# Substitutions in a minibinder against an HMA domain-containing protein

The target is an HMA domain-containing protein from Bacteroidota.

Target sequence: MDTLRFKTNLKCDGCVSKITPALDELKEVHNWSVDLKDPDRILTLSGEALDEKAIEQALQQNGYRAEKIRAGA

Starting binder sequence: SLREREEELVRRYAPLYREFVRALAREKRESLRRMSAHEVRREMKALVRREMAGRGLSVQDINLLANAFAERFVRSEEARRRYGLQ

The predicted pose of the binder on its target:
């Protein structure tokens, strides 16, 4: 079970609704959530063999950005 | 924390879980046996989002609840025994 976190420019429930179909299509992603109260609008995903590029593309194709948060050095 | 929020939502809406499982089974009927775990998660989440809309919950809260109910169903013995999930 892997976990990835991304800073995003998601701002509201409408933004989250737009990316929902794209994230739900990713077979490697079991669950995901967005913390809209966090200043960085953190997207957290859990699953197996998570594909960083596919996740970034899912947001990018819907007009948003995601930047992977490093897991310590 | 989001984990604590998820647990609170699951406790609050626990009575709806069985209703959502029944609704999913009615919508998919025999095809449920042929769906992958990914497909089942996706469909349960869509159902939860649809049914919880308009109740004053944020999209984030609805997604937390949807995540929890989908995972609970996919891991359940009911899913395997009654509906044939792998």

Nothing here is measured in a lab; every structure and every effect is a computed prediction.

## Binder helices 3 and 4

I'd call p.Val59Ala with p.Asn63Trp and p.Glu71Ser a predicted loser for binding, compared with the starting design. All three sit on binder helix 4. Val59 originally rests against target Asp13 and Val16, with a backbone hydrogen bond to the aspartate, while binder Asn63 and Glu71 only graze the target. The mutant has no reliable placement, so its contacts cannot explain the loss. The starting design stays.

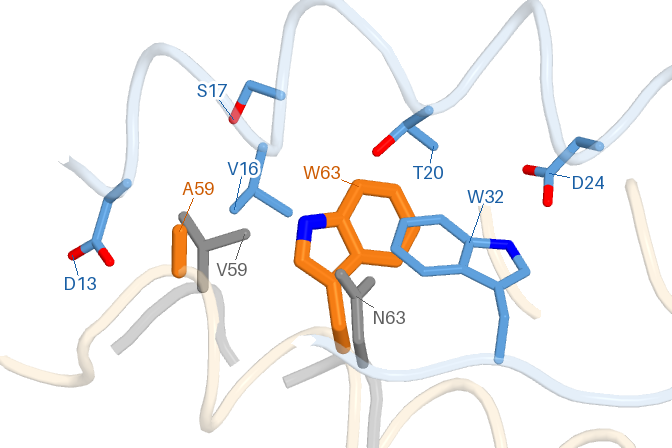
Binder p.Asn63Trp and p.Val59Ala, with old side chains in gray and new ones in orange, near target Asp13, Val16 and Trp32 in blue. These views use one predicted model apiece and draw its polar contacts as dashes; the text counts only contacts that most of the models share.

For p.Arg49Lys, the model expects binding to rise. Both side chains are positively charged, and both form a salt bridge from helix 3 to target Asp24. Elsewhere, binder Val59 now touches target Ser17, binder Gln60 gains a backbone hydrogen bond to target Asp13, and binder His38 trades its bond to the target Asp24 backbone for contact with target His30. The benefit may come from this resettling. Lys49 is carried forward.

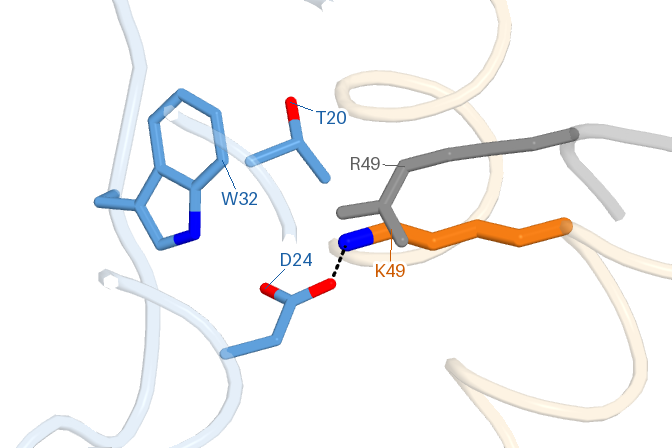
Binder p.Arg49Lys beside target Thr20, Asp24 and Trp32.

After p.Leu2Phe, p.Asn67Arg and p.Glu71Arg, the binder is predicted to bind much more loosely. In the best design so far, Leu2 on helix 1 touches target Asp35, Asn67 hydrogen-bonds to the backbone of target Trp32, and Glu71 to target Asn31. Two long, positive arginines may fit poorly against this target strand, but no dependable pose emerges to show it. I drop all three.

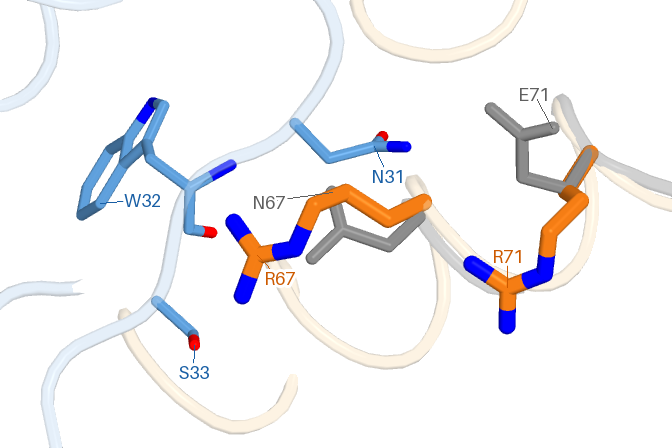
Binder p.Asn67Arg and p.Glu71Arg, laid onto the earlier design's pose, near target Asn31, Trp32 and Ser33.

Checked in silico, p.Val59Ala alone looks like an upgrade in predicted binding. Alanine keeps the hydrogen bond to target Asp13, which uses the binder's backbone, and still touches target Ser17. It gives up valine's packing against the aspartate, so a smaller side chain may let this end of helix 4 sit more comfortably on the target helix. Ala59 joins Lys49.

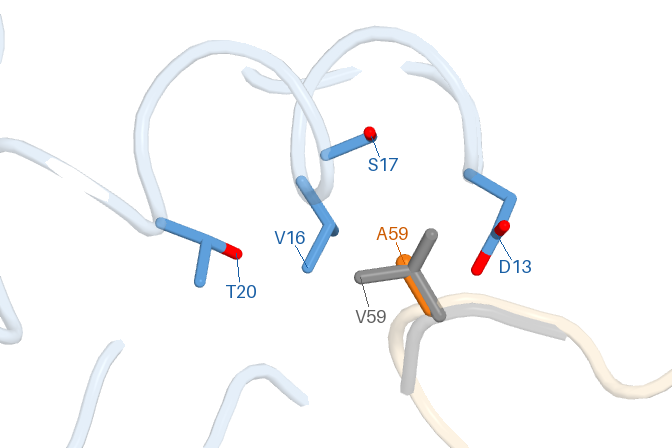
Binder p.Val59Ala facing target Asp13, Val16, Ser17 and Thr20.

## Around target Asp13 and Trp32

I'd call the set p.Arg41Ser, p.Lys45Thr, p.Ser58Tyr and p.Gln60Phe a heavy loser for predicted binding. On helix 3, Arg41 hydrogen-bonds to target His30, and Lys45 to that residue's backbone and to target Asn31. Binder Ser58, in a loop, and Gln60 both contact target Asp13. Serine and threonine are probably too short to keep the helix 3 bonds, and the rings may crowd the aspartate. The mutant cannot be placed with confidence, and none of the four can be singled out or is kept.

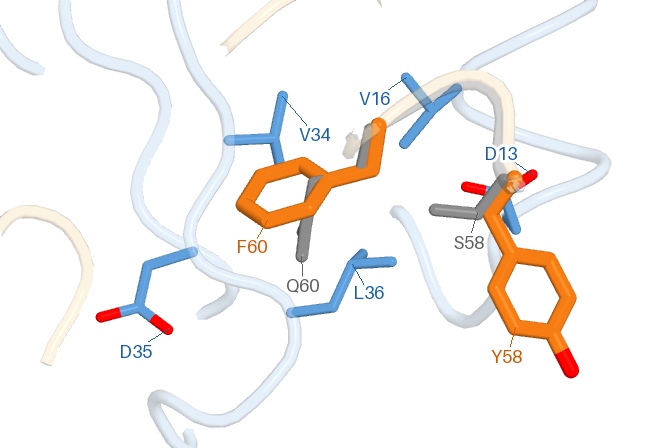
Binder p.Gln60Phe and p.Ser58Tyr, overlaid on the earlier pose, with target Asp13, Val34 and Leu36.

For p.Leu2Met, p.Ala59Val and p.Asn63Tyr, the model expects binding to fall sharply. In the best design so far, Asn63 lies against target Trp32 and hydrogen-bonds to its backbone, a job that suits a small amide. The mutant replaces that amide, reverses the helpful alanine and alters the residue beside target Asp35. Its binding mode is uncertain, and I set it aside.

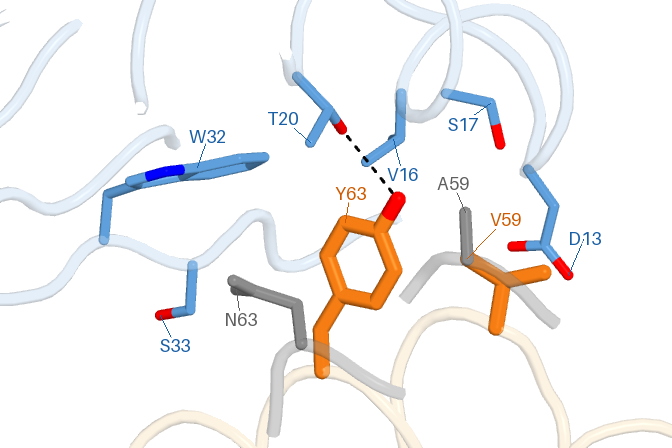
Binder p.Asn63Tyr and p.Ala59Val near target Asp13, Val16, Thr20 and Trp32.

After p.Leu2Met, p.Asn63Tyr and p.Ala70Ser, modelled binding is again much looser, with no settled pose. Binder Ala70, on helix 4, has no consistent target contact to lose. Ala59 is intact this time, so suspicion falls on the two substitutions shared with the previous mutant. None is carried forward.

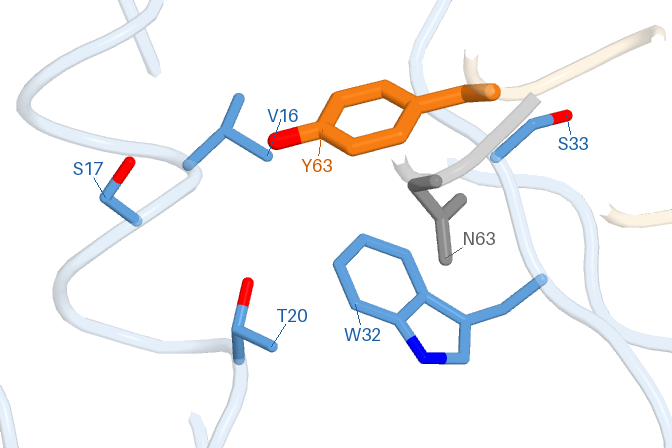
Binder p.Asn63Tyr among target Val16, Ser17, Thr20 and Trp32.

Checked in silico, p.Leu2Pro with p.Ala59Ser and p.Gln60Leu looks like a large downgrade in predicted binding. Locally the contacts seem reasonable: Pro2 still touches target Asp35, Ser59 adds hydrogen bonds to target Asp13 and Ser17, and Leu60 meets target Val16 as well as Leu36. On helix 3, however, His38 loses its bond to the target Lys27 backbone and moves from target His30 toward Glu25, while Lys45 loses its bond to target Asn31. These distant losses may outweigh the local gains, and the mutant is dropped.

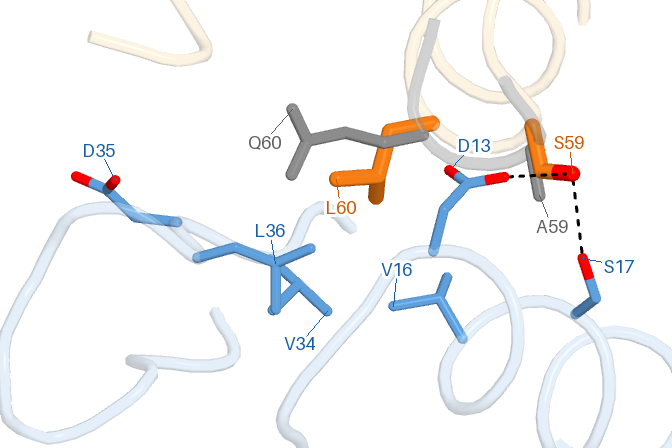
Binder p.Gln60Leu and p.Ala59Ser with target Asp13, Val16, Ser17 and Leu36.

I'd call p.Lys49Arg with p.Ala59Lys and p.Asn63His a predicted loser by a wide margin. No trustworthy pose is found. Arginine at 49 already pairs with target Asp24 in the starting design, so I am more suspicious of the long lysine beside target Ser17, or of the ring replacing the amide that bonds to target Trp32. The best design so far is unchanged.

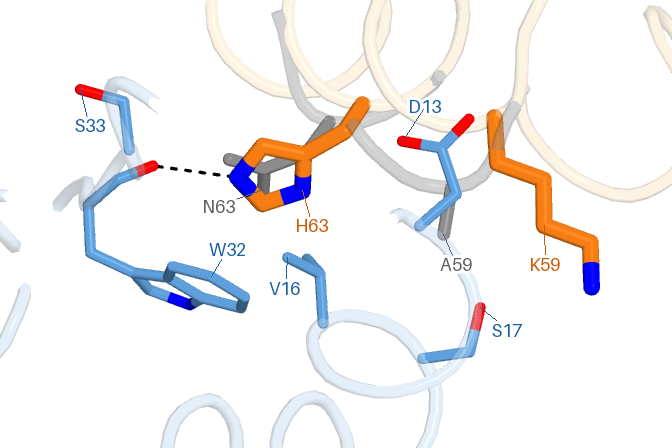
Binder p.Ala59Lys and p.Asn63His near target Asp13, Ser17 and Trp32.

For p.Asn63Tyr alone, the model expects binding to fall steeply. This one substitution is enough to leave the binder without a reliable placement, and it could account for the two earlier losses that include it. In this background, tyrosine probably cannot replace asparagine's bond to the target Trp32 backbone or find room for its ring. Asn63 stays.

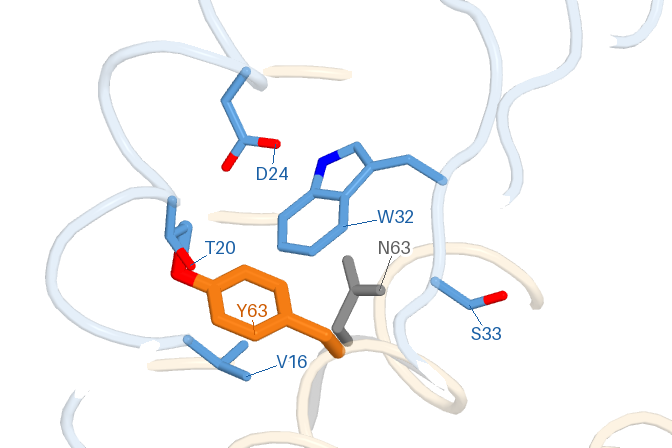
Binder p.Asn63Tyr beside target Val16, Thr20, Asp24 and Trp32.

## Helix 3 and the target surface from Asp24 to Asn31

After p.Leu2Thr, p.His38Asp and p.Glu71Asp, the binder is predicted to bind tighter. Thr2 keeps the contact with target Asp35, and Asp71 keeps the hydrogen bond to target Asn31. Asp38 gives up histidine's contacts with target Lys27 and hydrogen-bonds to target His30, a plausible partner for a carboxylate. Meanwhile binder Arg41 loses its own bond to that histidine, and binder Gln60 leaves target Leu36. These exchanges do not reveal which substitution helps. All three go forward.

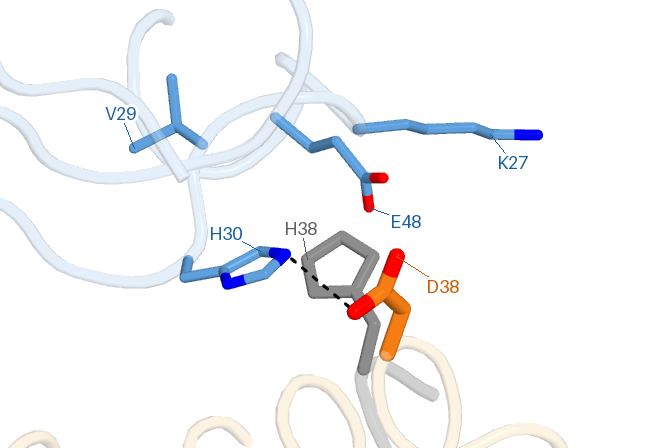
Binder p.His38Asp near target Lys27, Val29 and His30.

Checked in silico, p.Lys45Glu looks like a severe downgrade in expected binding. Binder Lys45 hydrogen-bonds to the backbone of target His30 and to target Asn31. Glutamate cannot donate such bonds, and it adds negative charge to a helix facing target Asp24. Either could explain why no convincing complex forms. I keep Lys45.

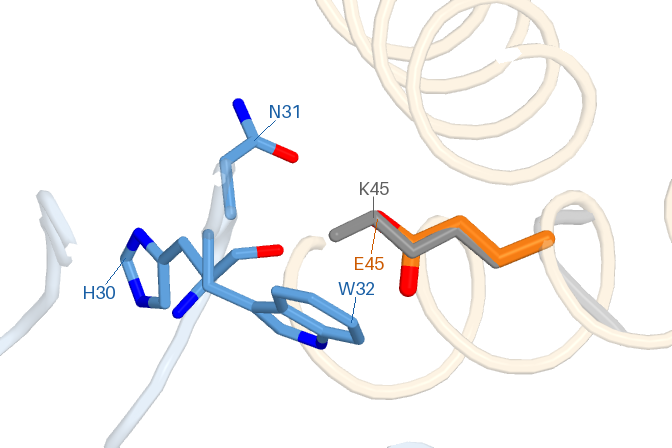
Binder p.Lys45Glu, placed on the earlier pose, with target His30, Asn31 and Trp32.

I'd call p.Arg42Tyr with p.Lys49Ile and p.Gln60Ala a big loser for modelled binding. Before the change, Arg42 leans on target Lys27, Lys49 pairs with target Asp24, and Gln60 hydrogen-bonds to the backbone of target Val34. Isoleucine cannot form the salt bridge and alanine has no amide, so lost polar contacts are a plausible cause, although the mutant's pose is unresolved. It is discarded.

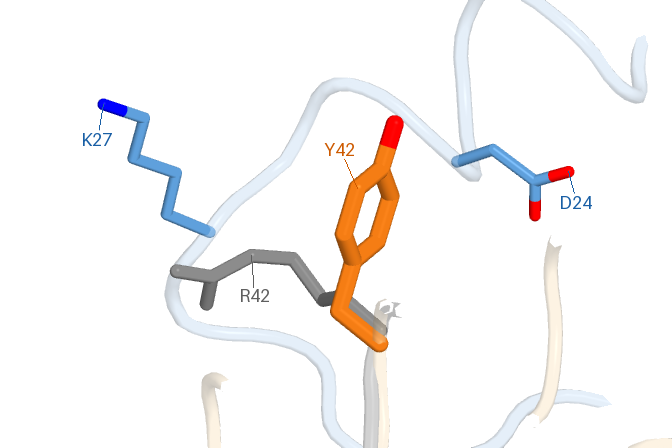
Binder p.Arg42Tyr, superimposed on the earlier pose, beside target Asp24 and Lys27.

## Across the target's helix and strand

For p.Asp38His, p.Lys49Arg, p.Asn63Tyr and p.Ala70Ser together, the model expects binding to rise. The binder shifts on the target. In place of asparagine's bond to the target backbone, Tyr63 sets its ring against target Val16, Thr20 and Trp32 and hydrogen-bonds to the threonine, which suits a largely nonpolar patch with one hydroxyl. Arg49 keeps the salt bridge to target Asp24, His38 leaves target His30 to bond with that aspartate's backbone, and Ser70 just brushes target Asn31. Binder Thr2 loses contact with target Asp35.

All four are carried forward. Compared with the mutant in which tyrosine alone does so badly, this design has Thr2, Arg49, Ser70 and Asp71. Some combination of these presumably allows a pose that accommodates the ring.

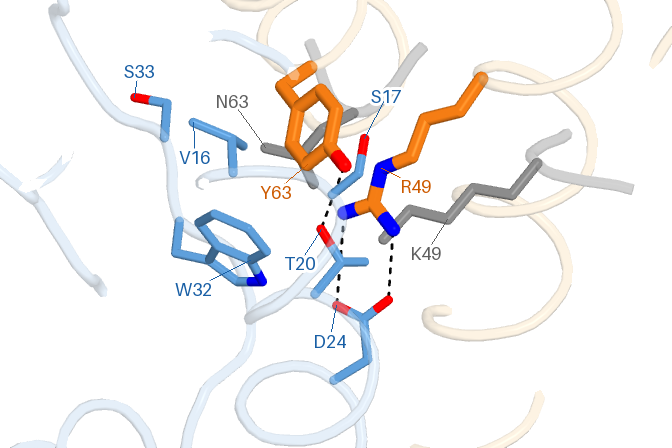
Binder p.Asn63Tyr and p.Lys49Arg with target Val16, Thr20, Asp24 and Trp32.

After p.Arg41Phe, the binder is expected to bind more loosely. Arginine lies against target His30, and the phenyl ring reaches target Asn31 as well. Other contacts appear too, including a salt bridge from binder Lys45 to target Asp24. But binder Gln60 leaves target Val34 and Asp35, and binder Asp71 loses its bond to target Asn31, so the ring may unsettle helix 4. Arg41 stays.

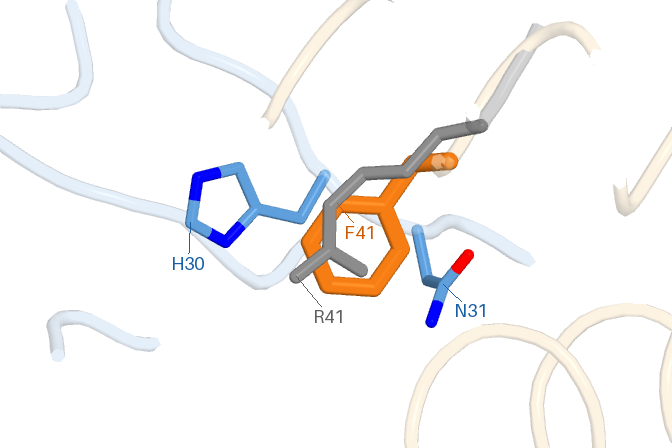
Binder p.Arg41Phe next to target His30 and Asn31.

Checked in silico, p.Ala59Val with p.Gln60Glu and p.Asp71Glu looks like a predicted binding upgrade. Val59 reaches target Val16 in addition to Asp13. Where glutamine touches target Val34 and Asp35, Glu60 rests on target Leu36 and bonds to its backbone, despite sitting near the like charges of target Asp13 and Asp35. Glu71 keeps the hydrogen bond to target Asn31, and binder Lys45 and Ser70 now bond to it too. This network may offset the repulsion, though no single substitution can take the credit. I keep all three.

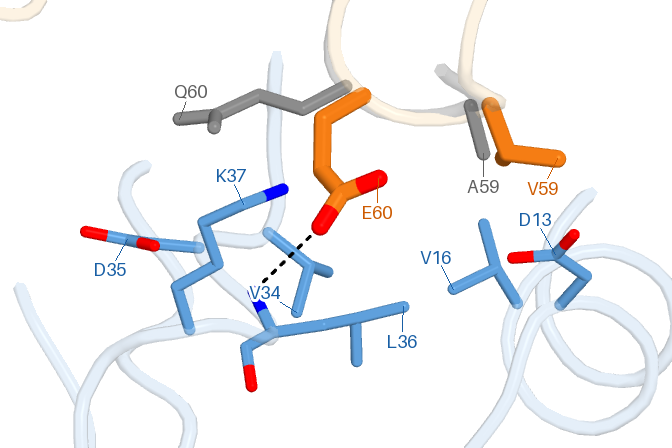
Binder p.Gln60Glu and p.Ala59Val among target Asp13, Val16, Asp35 and Leu36.

## Around target Asn31 and Lys27

I'd call p.Tyr63Trp with p.Asn67Ala and p.Ser70Asn a major loser for predicted binding. Tryptophan is bulkier than tyrosine and lacks the hydroxyl that bonds to target Thr20. Alanine cannot make Asn67's bond to the target Trp32 backbone, and asparagine at 70 may fit less well than serine beside target Asn31. Without a credible pose, these remain guesses. The best design so far stands.

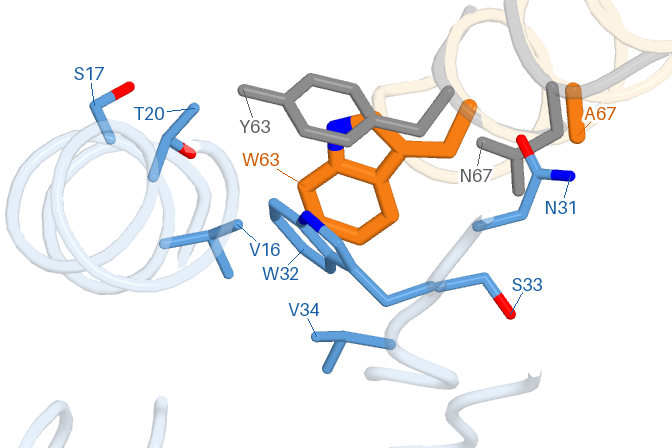
Binder p.Tyr63Trp and p.Asn67Ala near target Val16, Thr20, Asn31 and Trp32.

For p.Glu71Thr, the model expects binding to fall a long way. Glutamate hydrogen-bonds to target Asn31, whereas threonine hardly reaches it, and neighboring binder Ser70 loses its bond as well. Aspartate makes this contact in earlier designs, which suggests that the carboxylate matters more than its exact reach. Glu71 is retained.

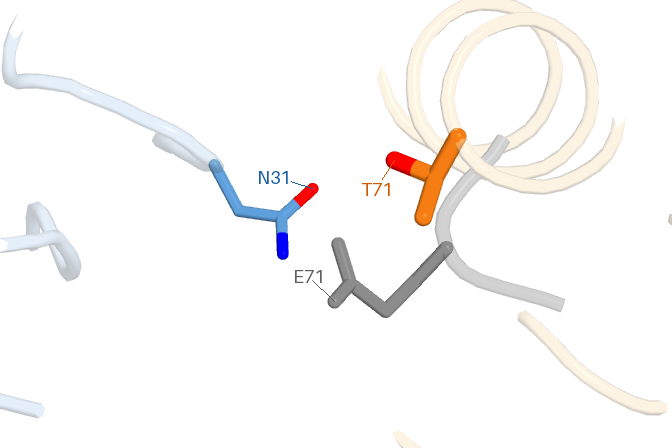
Binder p.Glu71Thr beside target Asn31.

After p.His38Pro, the binder is predicted to hold the target far more loosely. Histidine bonds to the backbone of target Asp24 and lies against target Glu25 and Lys27, while proline only skims the lysine. Proline may also distort helix 3, and added packing between binder Glu71 and target Asn31 apparently does not compensate. His38 stays.

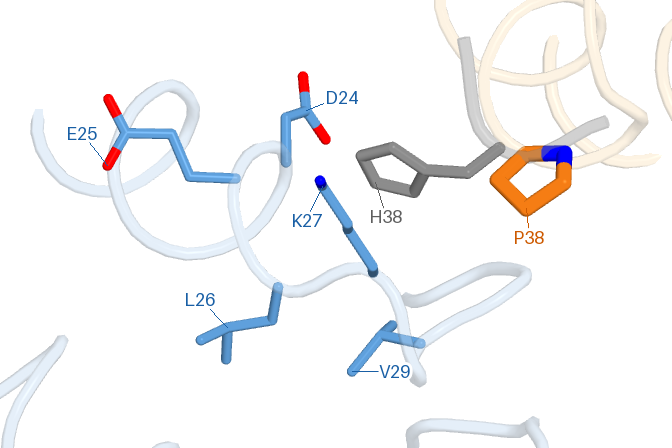
Binder p.His38Pro near target Asp24, Glu25 and Lys27.

## The whole interface

The overall best is the mutant produced by p.Ala59Val, p.Gln60Glu and p.Asp71Glu. Its interface is confidently modelled, and its predicted binding is far better than that of the starting design. Because several accepted substitutions are later reversed, it differs from the start only by p.Leu2Thr, p.Gln60Glu, p.Asn63Tyr and p.Ala70Ser.

Final binder sequence: STREREEELVRRYAPLYREFVRALAREKRESLRRMSAHEVRREMKALVRREMAGRGLSVEDIYLLANAFSERFVRSEEARRRYGLQ

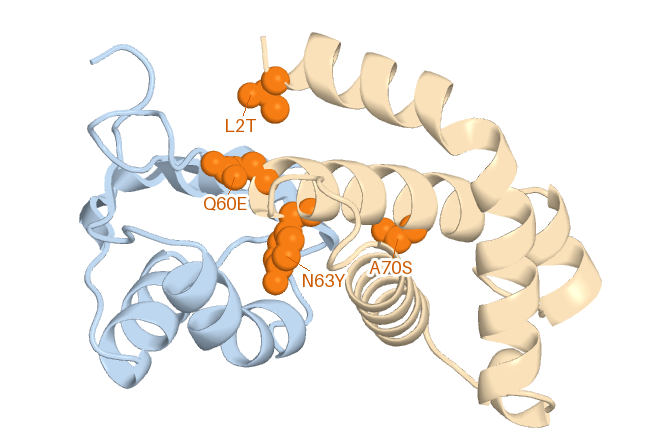
The final complex, with the target in pale blue, the binder in pale orange and side chains that differ from the start as orange spheres.

On binder helix 3, the predictions favor polar and positive side chains. Position 45 calls for a long hydrogen-bond donor, lysine, to reach target His30 and Asn31. Position 49 calls for a positive charge against target Asp24, with the choice of lysine or arginine depending on the background. Arg41 lies against target His30, Arg42 pairs with target Glu25, and position 38 suits a hydrogen-bonding residue, histidine in the final pose.

On helix 4, they favor a small nonpolar residue at 59 beside target Asp13 and Val16, and glutamine or glutamate at 60 to bond with the target backbone. Asn67 engages the backbone of target Trp32, while Ser70 and a carboxylate at 71 meet target Asn31. Tyrosine at 63 covers target Val16, Thr20 and Trp32, but it is favored only alongside other substitutions and a shifted pose.

The predictions argue most directly against glutamate at 45, proline at 38, threonine at 71 and phenylalanine at 41, each tested alone. They also disfavor gaining local contacts at the cost of hydrogen bonds elsewhere, so a new side chain is best judged by what happens along both helices.